# Mutational analysis of a nanobody designed against 1,2-phenylacetyl-CoA epoxidase subunit B

The target is subunit B of 1,2-phenylacetyl-CoA epoxidase from Chloroflexota.

Target sequence: MGDTQWPVYEVFLQEKRGDPHVHVGAVHAPDPEMALLLAKEQFARRGRCISLWVVPAEAIYASRAEEAEELFASALEKEYREPRGFRVTERVRRWMERHGQSLPEAE

Starting nanobody, numbered sequentially along the chain: EVQLVESGGGLVQPGGSLTLSCAASGFTFSNYYLAWYRQAPGKKRELVAYITPDGSTHYMKSVKGRFTISRDNAKNSVYLQMNSLRAEDTAVYYCAAFSQELYKYYWGQGTLVTVSS

Predicted complex (target, then binder):
Amino acid sequence: MGDTQWPVYEVFLQEKRGDPHVHVGAVHAPDPEMALLLAKEQFARRGRCISLWVVPAEAIYASRAEEAEELFASALEKEYREPRGFRVTERVRRWMERHGQSLPEAE
Amino acid sequence: EVQLVESGGGLVQPGGSLTLSCAASGFTFSNYYLAWYRQAPGKKRELVAYITPDGSTHYMKSVKGRFTISRDNAKNSVYLQMNSLRAEDTAVYYCAAFSQELYKYYWGQGTLVTVSS
Repeated sequence: MGDTQWPVYEVFLQEKRGDPHVHVGAVHAPDPEMALLLAKEQFARRGRCISLWVVPAEAIYASRAEEAEELFASALEKEYREPRGFRVTERVRRWMERHGQSLPEAE
Repeated sequence: EVQLVESGGGLVQPGGSLTLSCAASGFTFSNYYLAWYRQAPGKKRELVAYITPDGSTHYMKSVKGRFTISRDNAKNSVYLQMNSLRAEDTAVYYCAAFSQELYKYYWGQGTLVTVSS
């Protein structure tokens, strides 16, 4: 009884054919059917809209800020070559090792 | 202190009618979306109908034309008029109220509707 928190759905809207869906906000709803109806009421009342997506926020798998340098560093950018001739940044190497991947053996 | 209380459930024959009521205490409906949900045994809860703060209504496909949702803000109440009832309408019916601006979401405890000979 009383106050119950409903799941969050992120809302994406397409204005016309050929356009991407663009994030326009979020709604709280107990199920995706209500989420879609609320999204229509809140984001599609005035402008053009030919499509809406509602995505459970819990379905979004996001990178963490502390991993950003390692995930987004160029694998091929180094200021000098390693003696074996294959260039891999230390950041990429550590990320691959943390995620169970081995670097190819260099010559 | 905050409650939604459903009433009007019961046993009814196929083809019959019932009116469900839901009254709020501890808060005022005026800026809330109001909805009726139902849950049949062994099934997930599903949306039946909702009504916006400005009075617009929406219905699930299987009840459109048979059910009517309405609100009376002066009585702090929402109603579901159910006509042409079928066995498949048998379920516990729940009232819900929610506001996206206030992040307040409430459920009632439910009222049983049984459609049977």

All structures and binding effects described here are computed predictions, not experimental measurements.

## 1. H58Y

The H58Y variant is predicted to bind about as tightly as the starting design, which serves as the reference until a variant improves on it. Binder His58, in CDR2, only grazes target Leu37, and tyrosine does the same. The larger ring finds no additional packing, and the mutation is not kept.

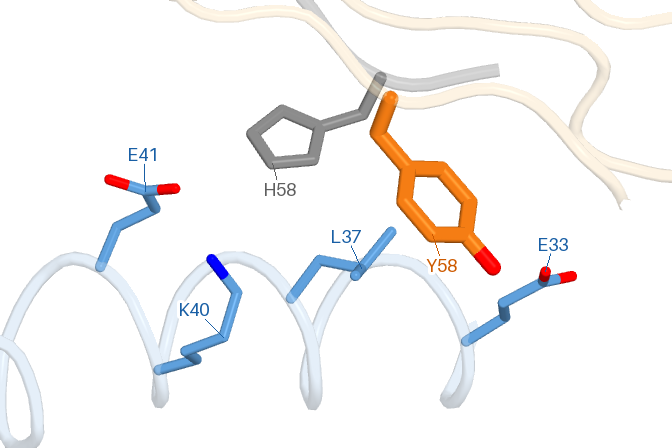
H58Y with target Glu33, Leu37, Lys40 and Glu41; in close-ups the old side chain is gray, the new one orange and target residues blue. Throughout, dashed lines are the polar contacts of just the one model drawn; the description keeps to bonds found in a majority of the models.

## 2. Q100P

Relative to the reference, Q100P reduces predicted binding. Binder Gln100, in CDR3, lies against target Val27, His28 and Gln42 and hydrogen-bonds to the His28 backbone. The proline variant cannot be placed reliably on the target. Proline lacks the side-chain amide and restricts the loop backbone, either of which could account for the loss. Gln100 stays.

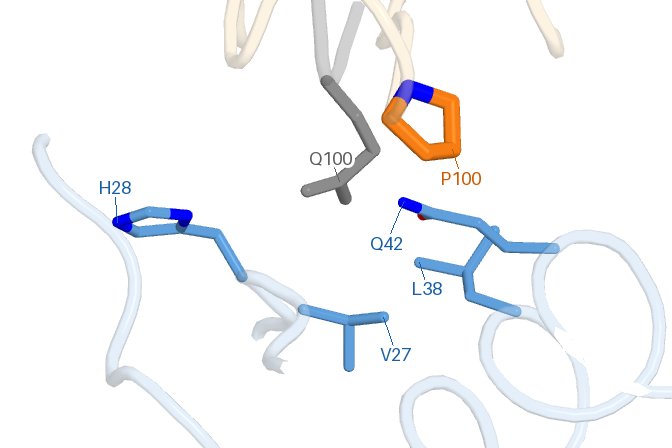
Q100P beside target Val27, His28, Leu38 and Gln42.

## 3. Y103S

With Y103S in place, the modelled binder engages the target about as well as the reference does. Tyr103 in CDR3 rests against target His28, whereas serine makes no persistent contact. Binder Gln100 also loses its packing with target Gln42. Both contacts appear dispensable here, but the mutation offers no gain and is set aside.

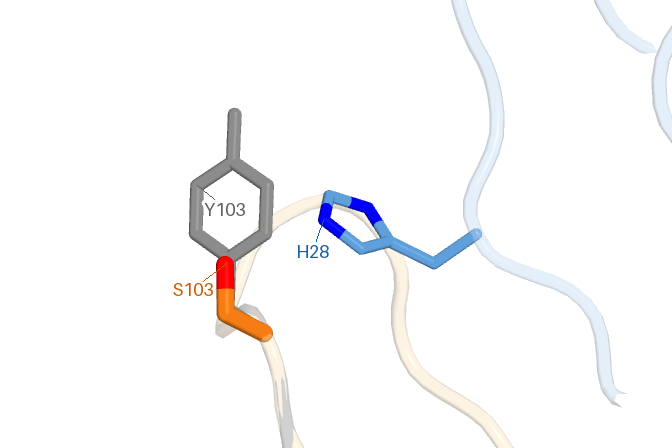
Y103S next to target His28.

## 4. Q100H

Predicted binding goes down with Q100H. Glutamine's fit against target Val27, His28 and Gln42 gives way to an uncertain binding arrangement. Histidine can also form hydrogen bonds, but its rigid ring presents them in a different geometry, so polarity alone seems insufficient at this position. The reference is unchanged.

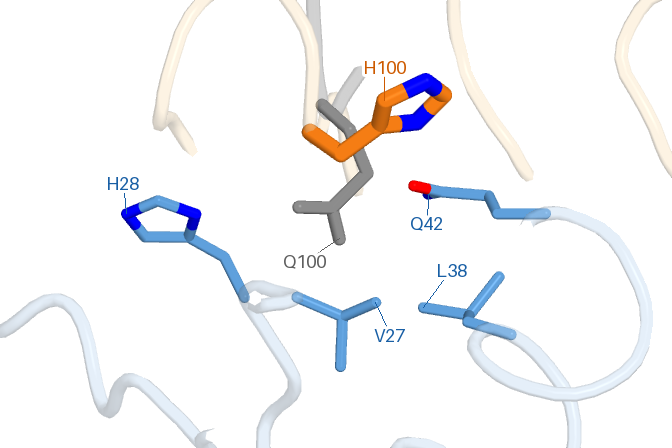
Q100H with target Val27, His28, Leu38 and Gln42.

## 5. Y103R

The Y103R variant is expected to bind about as tightly as the reference. Arginine takes over tyrosine's contact with target His28, plausibly because its long chain and flat guanidinium group can also lie against a ring. Binder framework residue Tyr37 gains packing with target Asp31, while binder Gln100 loses contact with target Gln42. The mutation is not carried forward.

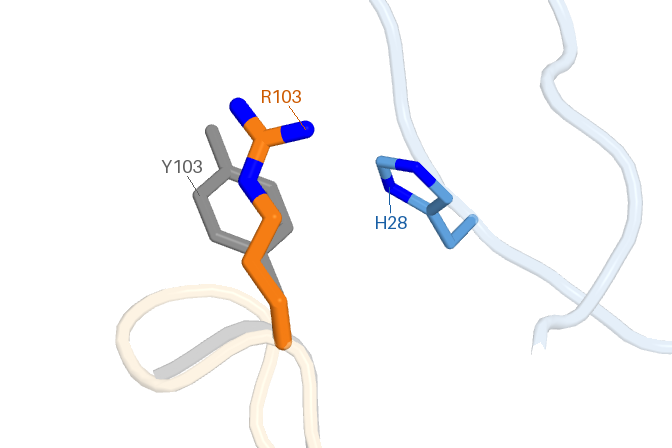
Y103R alongside target His28.

## 6. T52G

T52G has essentially no effect on computed binding relative to the reference. Thr52 in CDR2 sits against Glu41 on a target helix, and glycine, having no side chain, keeps no lasting contact. This packing probably contributes little, perhaps because binder Tyr33 also covers that glutamate. Thr52 is retained.

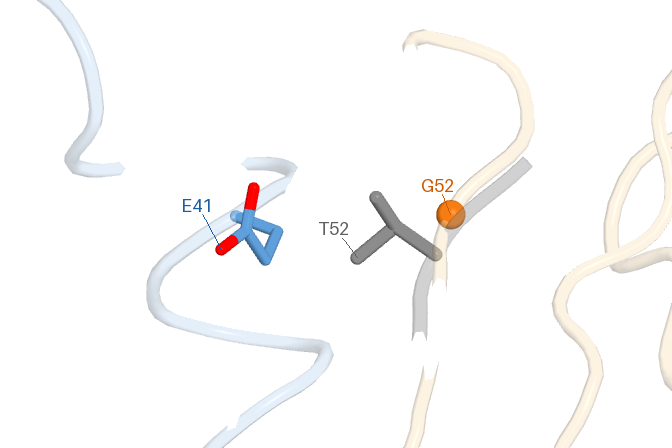
T52G near target Glu41.

## 7. Y103T

With Y103T in place, the target is predicted to be engaged less well than by the reference. Tyrosine contacts target His28, but the threonine variant yields no dependable pose for comparison. Losing the ring is an unlikely explanation, since serine is tolerated here. The contacts leave the result unexplained, and the mutation is dropped.

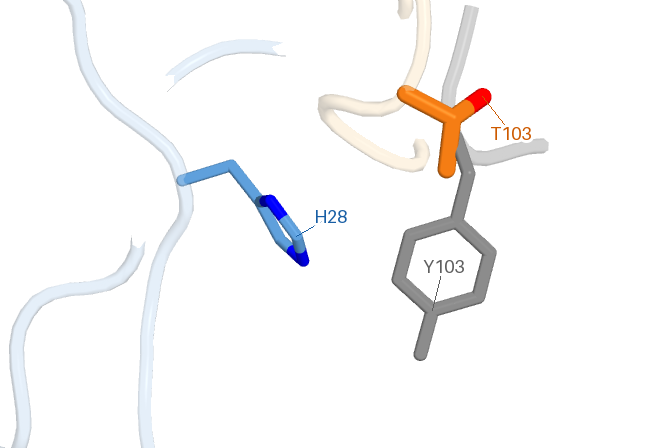
Y103T beside target His28.

## 8. Y103A

Predicted binding holds steady with Y103A. Alanine gives up tyrosine's packing with target His28 and only brushes target Trp6. Elsewhere, binder Trp107 gains contact with target Met1, and binder Tyr105 loses its hydrogen bond to His28. A large side chain again appears unnecessary at position 103, though the reference remains as it was.

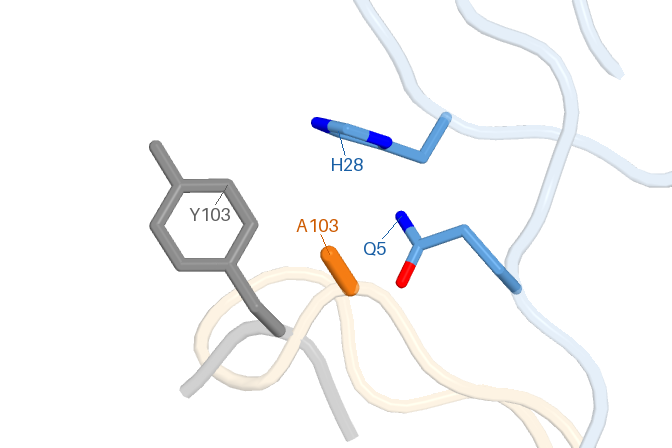
Y103A with target Gln5 and His28.

## 9. Q100E

The Q100E variant is predicted to bind less tightly than the reference. Glutamate has nearly the shape of the glutamine that meets target Val27, His28 and Gln42, yet the variant's placement is uncertain. The mutation removes a hydrogen-bond donor and adds a negative charge, which may be costly against the backbone of this target strand. It is not kept.

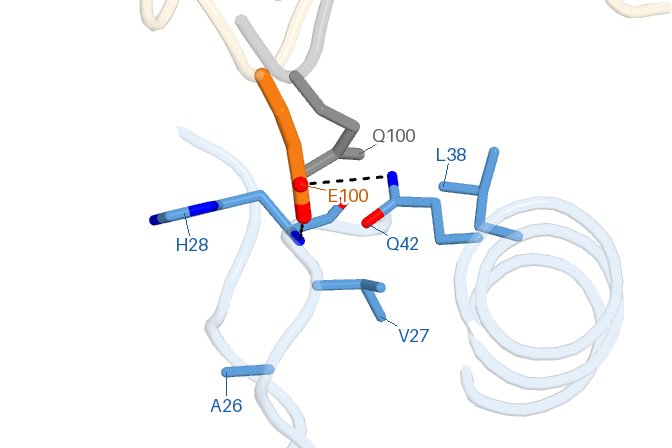
Q100E among target Ala26, Val27, His28, Leu38 and Gln42.

## 10. K104Y

The modelled effect of K104Y is to reduce binding relative to the reference. Lys104 in CDR3 forms a salt bridge with Asp3 in the target's N-terminal loop, and neutral tyrosine cannot supply that charge pairing. This is a plausible cause, although the variant's structure is too uncertain to confirm it. Lys104 stays.

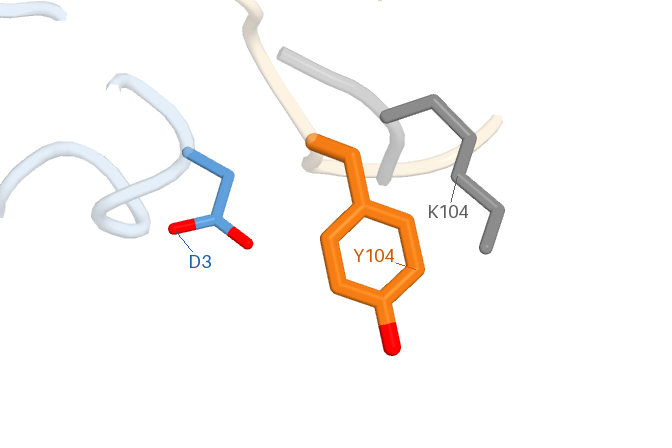
K104Y next to target Asp3.

## 11. Y106D

With Y106D in place, predicted engagement of the target is about equal to that of the reference. Tyr106 in CDR3 leans on target Asp3, whereas aspartate makes only marginal contact with target Thr4. Binder Gln100 loses its packing with target Val27 and its hydrogen bond to the target His28 backbone, and binder Tyr105 loses its hydrogen bond to His28.

The contacts do not explain why these losses cost so little, and they caution against attributing the importance of Gln100 to its hydrogen bond alone. The mutation is not adopted.

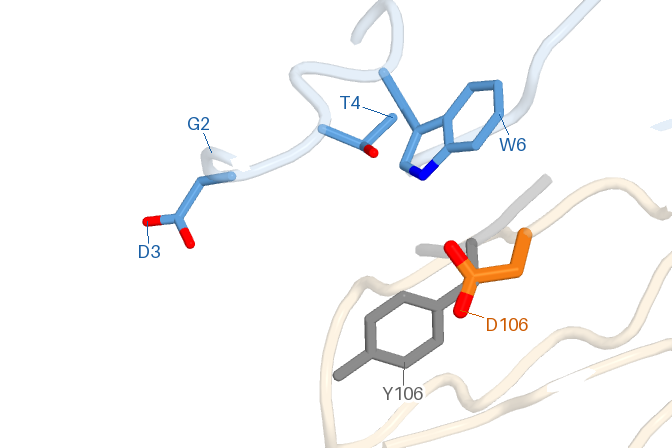
Y106D with target Gly2, Asp3, Thr4 and Trp6.

## 12. Y103I

Computed binding stays level with Y103I. Isoleucine only skims target His28, where tyrosine packs against it, and binder Gln100 loses contact with target Gln42. Isoleucine is beta-branched like threonine, so branching alone cannot explain the Y103T result. Tyr103 remains in the reference.

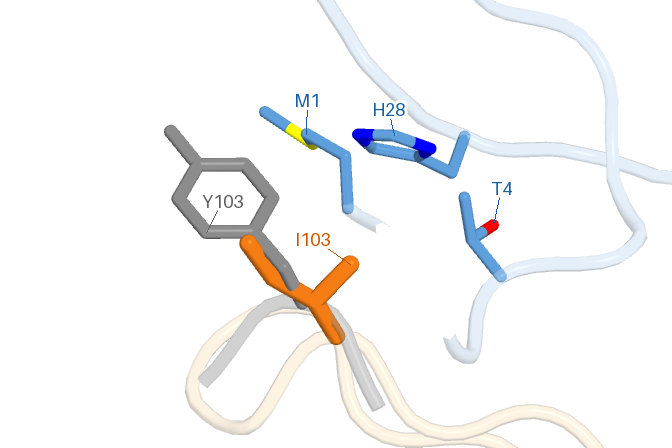
Y103I with target Met1, Thr4 and His28.

## 13. F98S

The F98S variant is predicted to bind more tightly than the reference. Phe98 in CDR3 contacts target Trp6, Met34 and Leu38, while serine keeps only the contact with Trp6.

An aromatic ring would ordinarily suit such a hydrophobic patch, so the contacts alone do not account for the gain. One possibility is that phenylalanine crowds the site and a smaller residue lets the loop settle more comfortably. F98S is carried forward as the new reference.

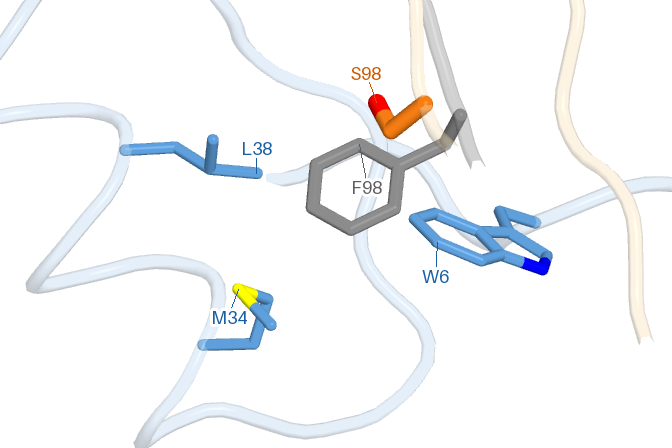
F98S facing target Trp6, Met34 and Leu38.

## 14. Q100P in the F98S background

Relative to the new reference, Q100P greatly reduces predicted binding. Binder Gln100 still meets target Val27, His28 and Gln42 and bonds to the His28 backbone, while the proline variant again has no reliable placement. A smaller side chain at nearby position 98 evidently does not make the loop tolerant of proline. The mutation is discarded.

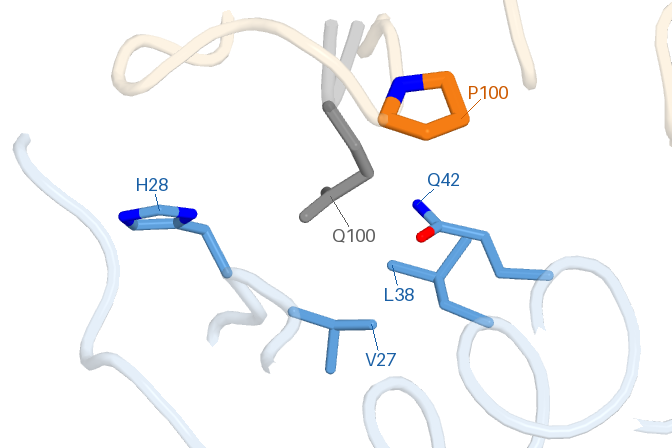
Q100P shown with target Val27, His28, Leu38 and Gln42.

## 15. Q100G

With Q100G in place, the binder is expected to engage the target far less well than the reference does. Glycine removes the side chain that reaches target Val27, His28 and Gln42, and no well-defined complex emerges. Since flexible glycine and rigid proline both fare badly, loss of the glutamine side chain is a likelier shared cause than loop stiffness. Gln100 is retained.

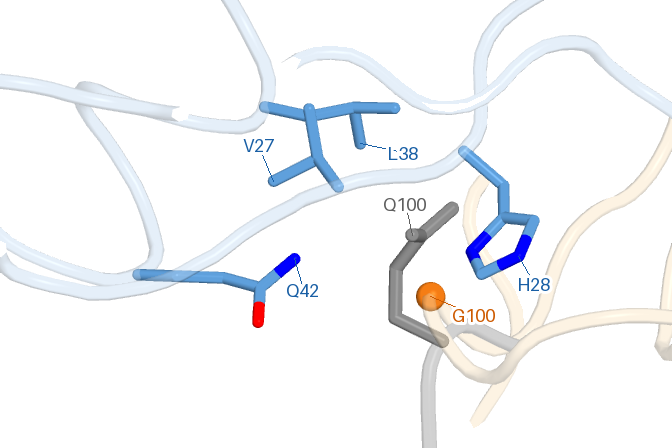
Q100G laid onto the earlier design's pose, with target Val27, His28, Leu38 and Gln42.

## 16. Y105H

Predicted binding goes up with Y105H. In the reference, Tyr105 of CDR3 packs against target Trp6 and His28 and hydrogen-bonds to His28. Histidine preserves the packing without that hydrogen bond, and it forms a backbone-to-backbone hydrogen bond with target Thr4, as tyrosine does in the starting design. Binder Leu47 loses contact with target Met34.

The smaller ring may keep the aromatic contacts while letting the main chain lie more favorably along the target's N-terminal loop. F98S/Y105H becomes the reference.

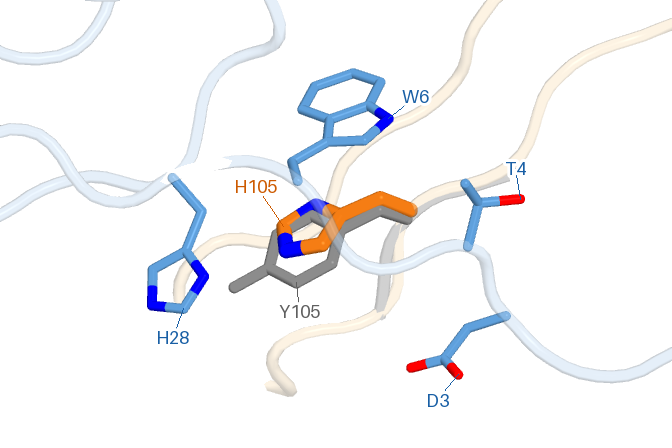
Y105H with target Asp3, Thr4, Trp6 and His28.

## 17. Y50L

The Y50L variant is modelled as binding more tightly than the reference. At this CDR2 position, both tyrosine and leucine rest on Met34 and Leu37 of the target helix. In the binder framework, Leu47 regains contact with target Met34, and Val2 gains a main-chain hydrogen bond with the backbone of target Met1.

A compact aliphatic side chain may fit this nonpolar helix face better than a phenol ring, although the contacts gained elsewhere could also contribute. F98S/Y105H/Y50L becomes the reference.

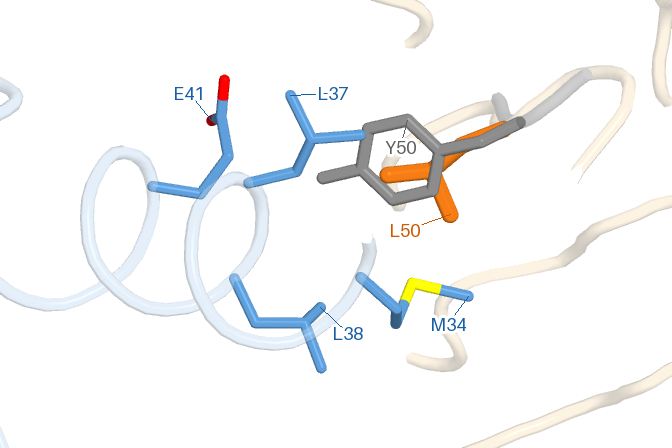
Y50L opposite target Met34, Leu37, Leu38 and Glu41.

## 18. S56N

S56N does essentially nothing to predicted binding relative to the reference. Ser56 in CDR2 has no stable contact with the target, whereas asparagine hydrogen-bonds to target Glu41. Such a bond may do little more than replace those that both groups would otherwise make with water. The mutation is not kept.

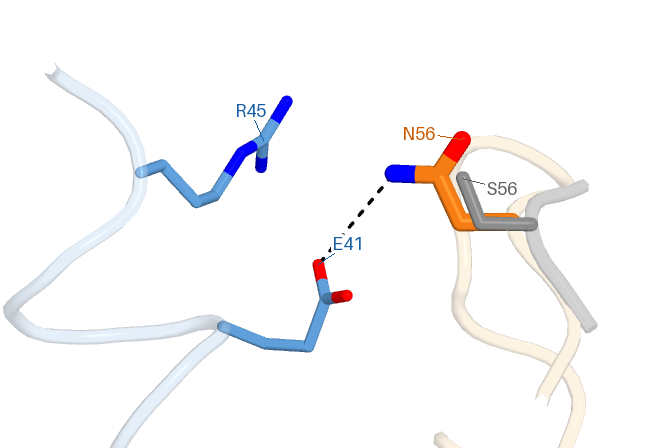
S56N near target Glu41 and Arg45.

## 19. Q100K

With Q100K in place, computed engagement of the target is weaker than for the reference. Lysine keeps glutamine's contact with target Gln42 but loses the packing with Val27 and His28 and the hydrogen bond to the His28 backbone. Binder Val2 also loses its bond to target Met1, and binder Lys104 its packing with target Asp3. A long, charged side chain appears to be a poor substitute for the neutral amide, and the reference stands.

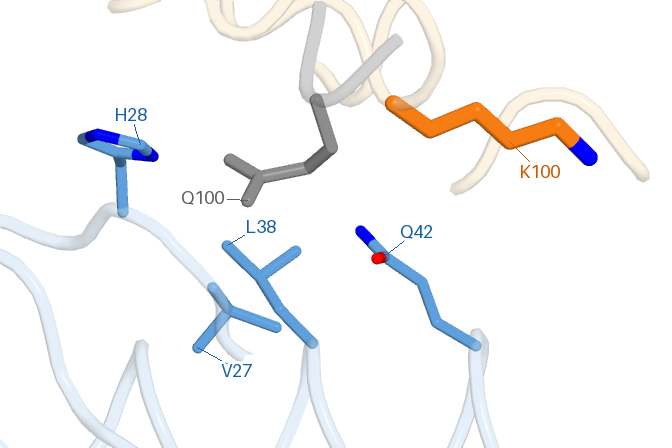
Q100K beside target Val27, His28, Leu38 and Gln42.

## Final design

The best design is Y50L/F98S/Y105H. It is predicted to bind far better than the starting nanobody, and its interface is modelled with moderate confidence.

Final sequence: EVQLVESGGGLVQPGGSLTLSCAASGFTFSNYYLAWYRQAPGKKRELVALITPDGSTHYMKSVKGRFTISRDNAKNSVYLQMNSLRAEDTAVYYCAASSQELYKHYWGQGTLVTVSS

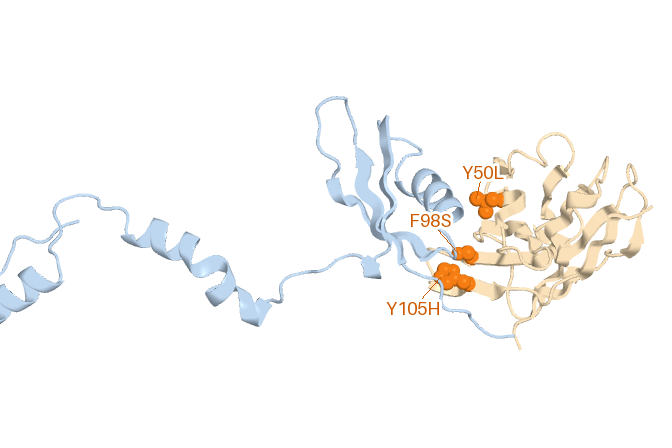
The whole final complex, with the target pale blue, the binder pale orange and the side chains changed by Y50L/F98S/Y105H as orange spheres.

## What the target wants from a binder

The predictions favor a CDR3 that spans the target's N-terminal loop and its strand at Val27 and His28. The clearest preference is for glutamine at binder position 100, where proline, histidine, glutamate, glycine and lysine all weaken predicted binding. Lysine is preferred to tyrosine at position 104, next to target Asp3, although the starting salt bridge appears only as packing in the final model. Around target Trp6, smaller side chains do better than the original aromatics: serine at binder position 98 and histidine at 105, which in the final model also hydrogen-bonds to target His28.

On the target helix, the predictions favor leucine over tyrosine at binder position 50, against Met34 and Leu37. Other binder residues support the modelled interface but remain untested. Tyr33 meets target Leu38 and Glu41, Tyr37 hydrogen-bonds to target Asp31, Leu47 contacts target Met34, Asp54 pairs with target Arg45, and Ala96 and Trp107 lie against target Trp6.

Binder positions 52, 56, 58 and 106 accept the substitutions tried without predicted benefit, and position 103 accepts serine, arginine, alanine and isoleucine, though not threonine. Overall, the predictions favor keeping Gln100 and Lys104, avoiding the bulkier starting aromatics at positions 50, 98 and 105, and not assuming that an added contact means tighter binding.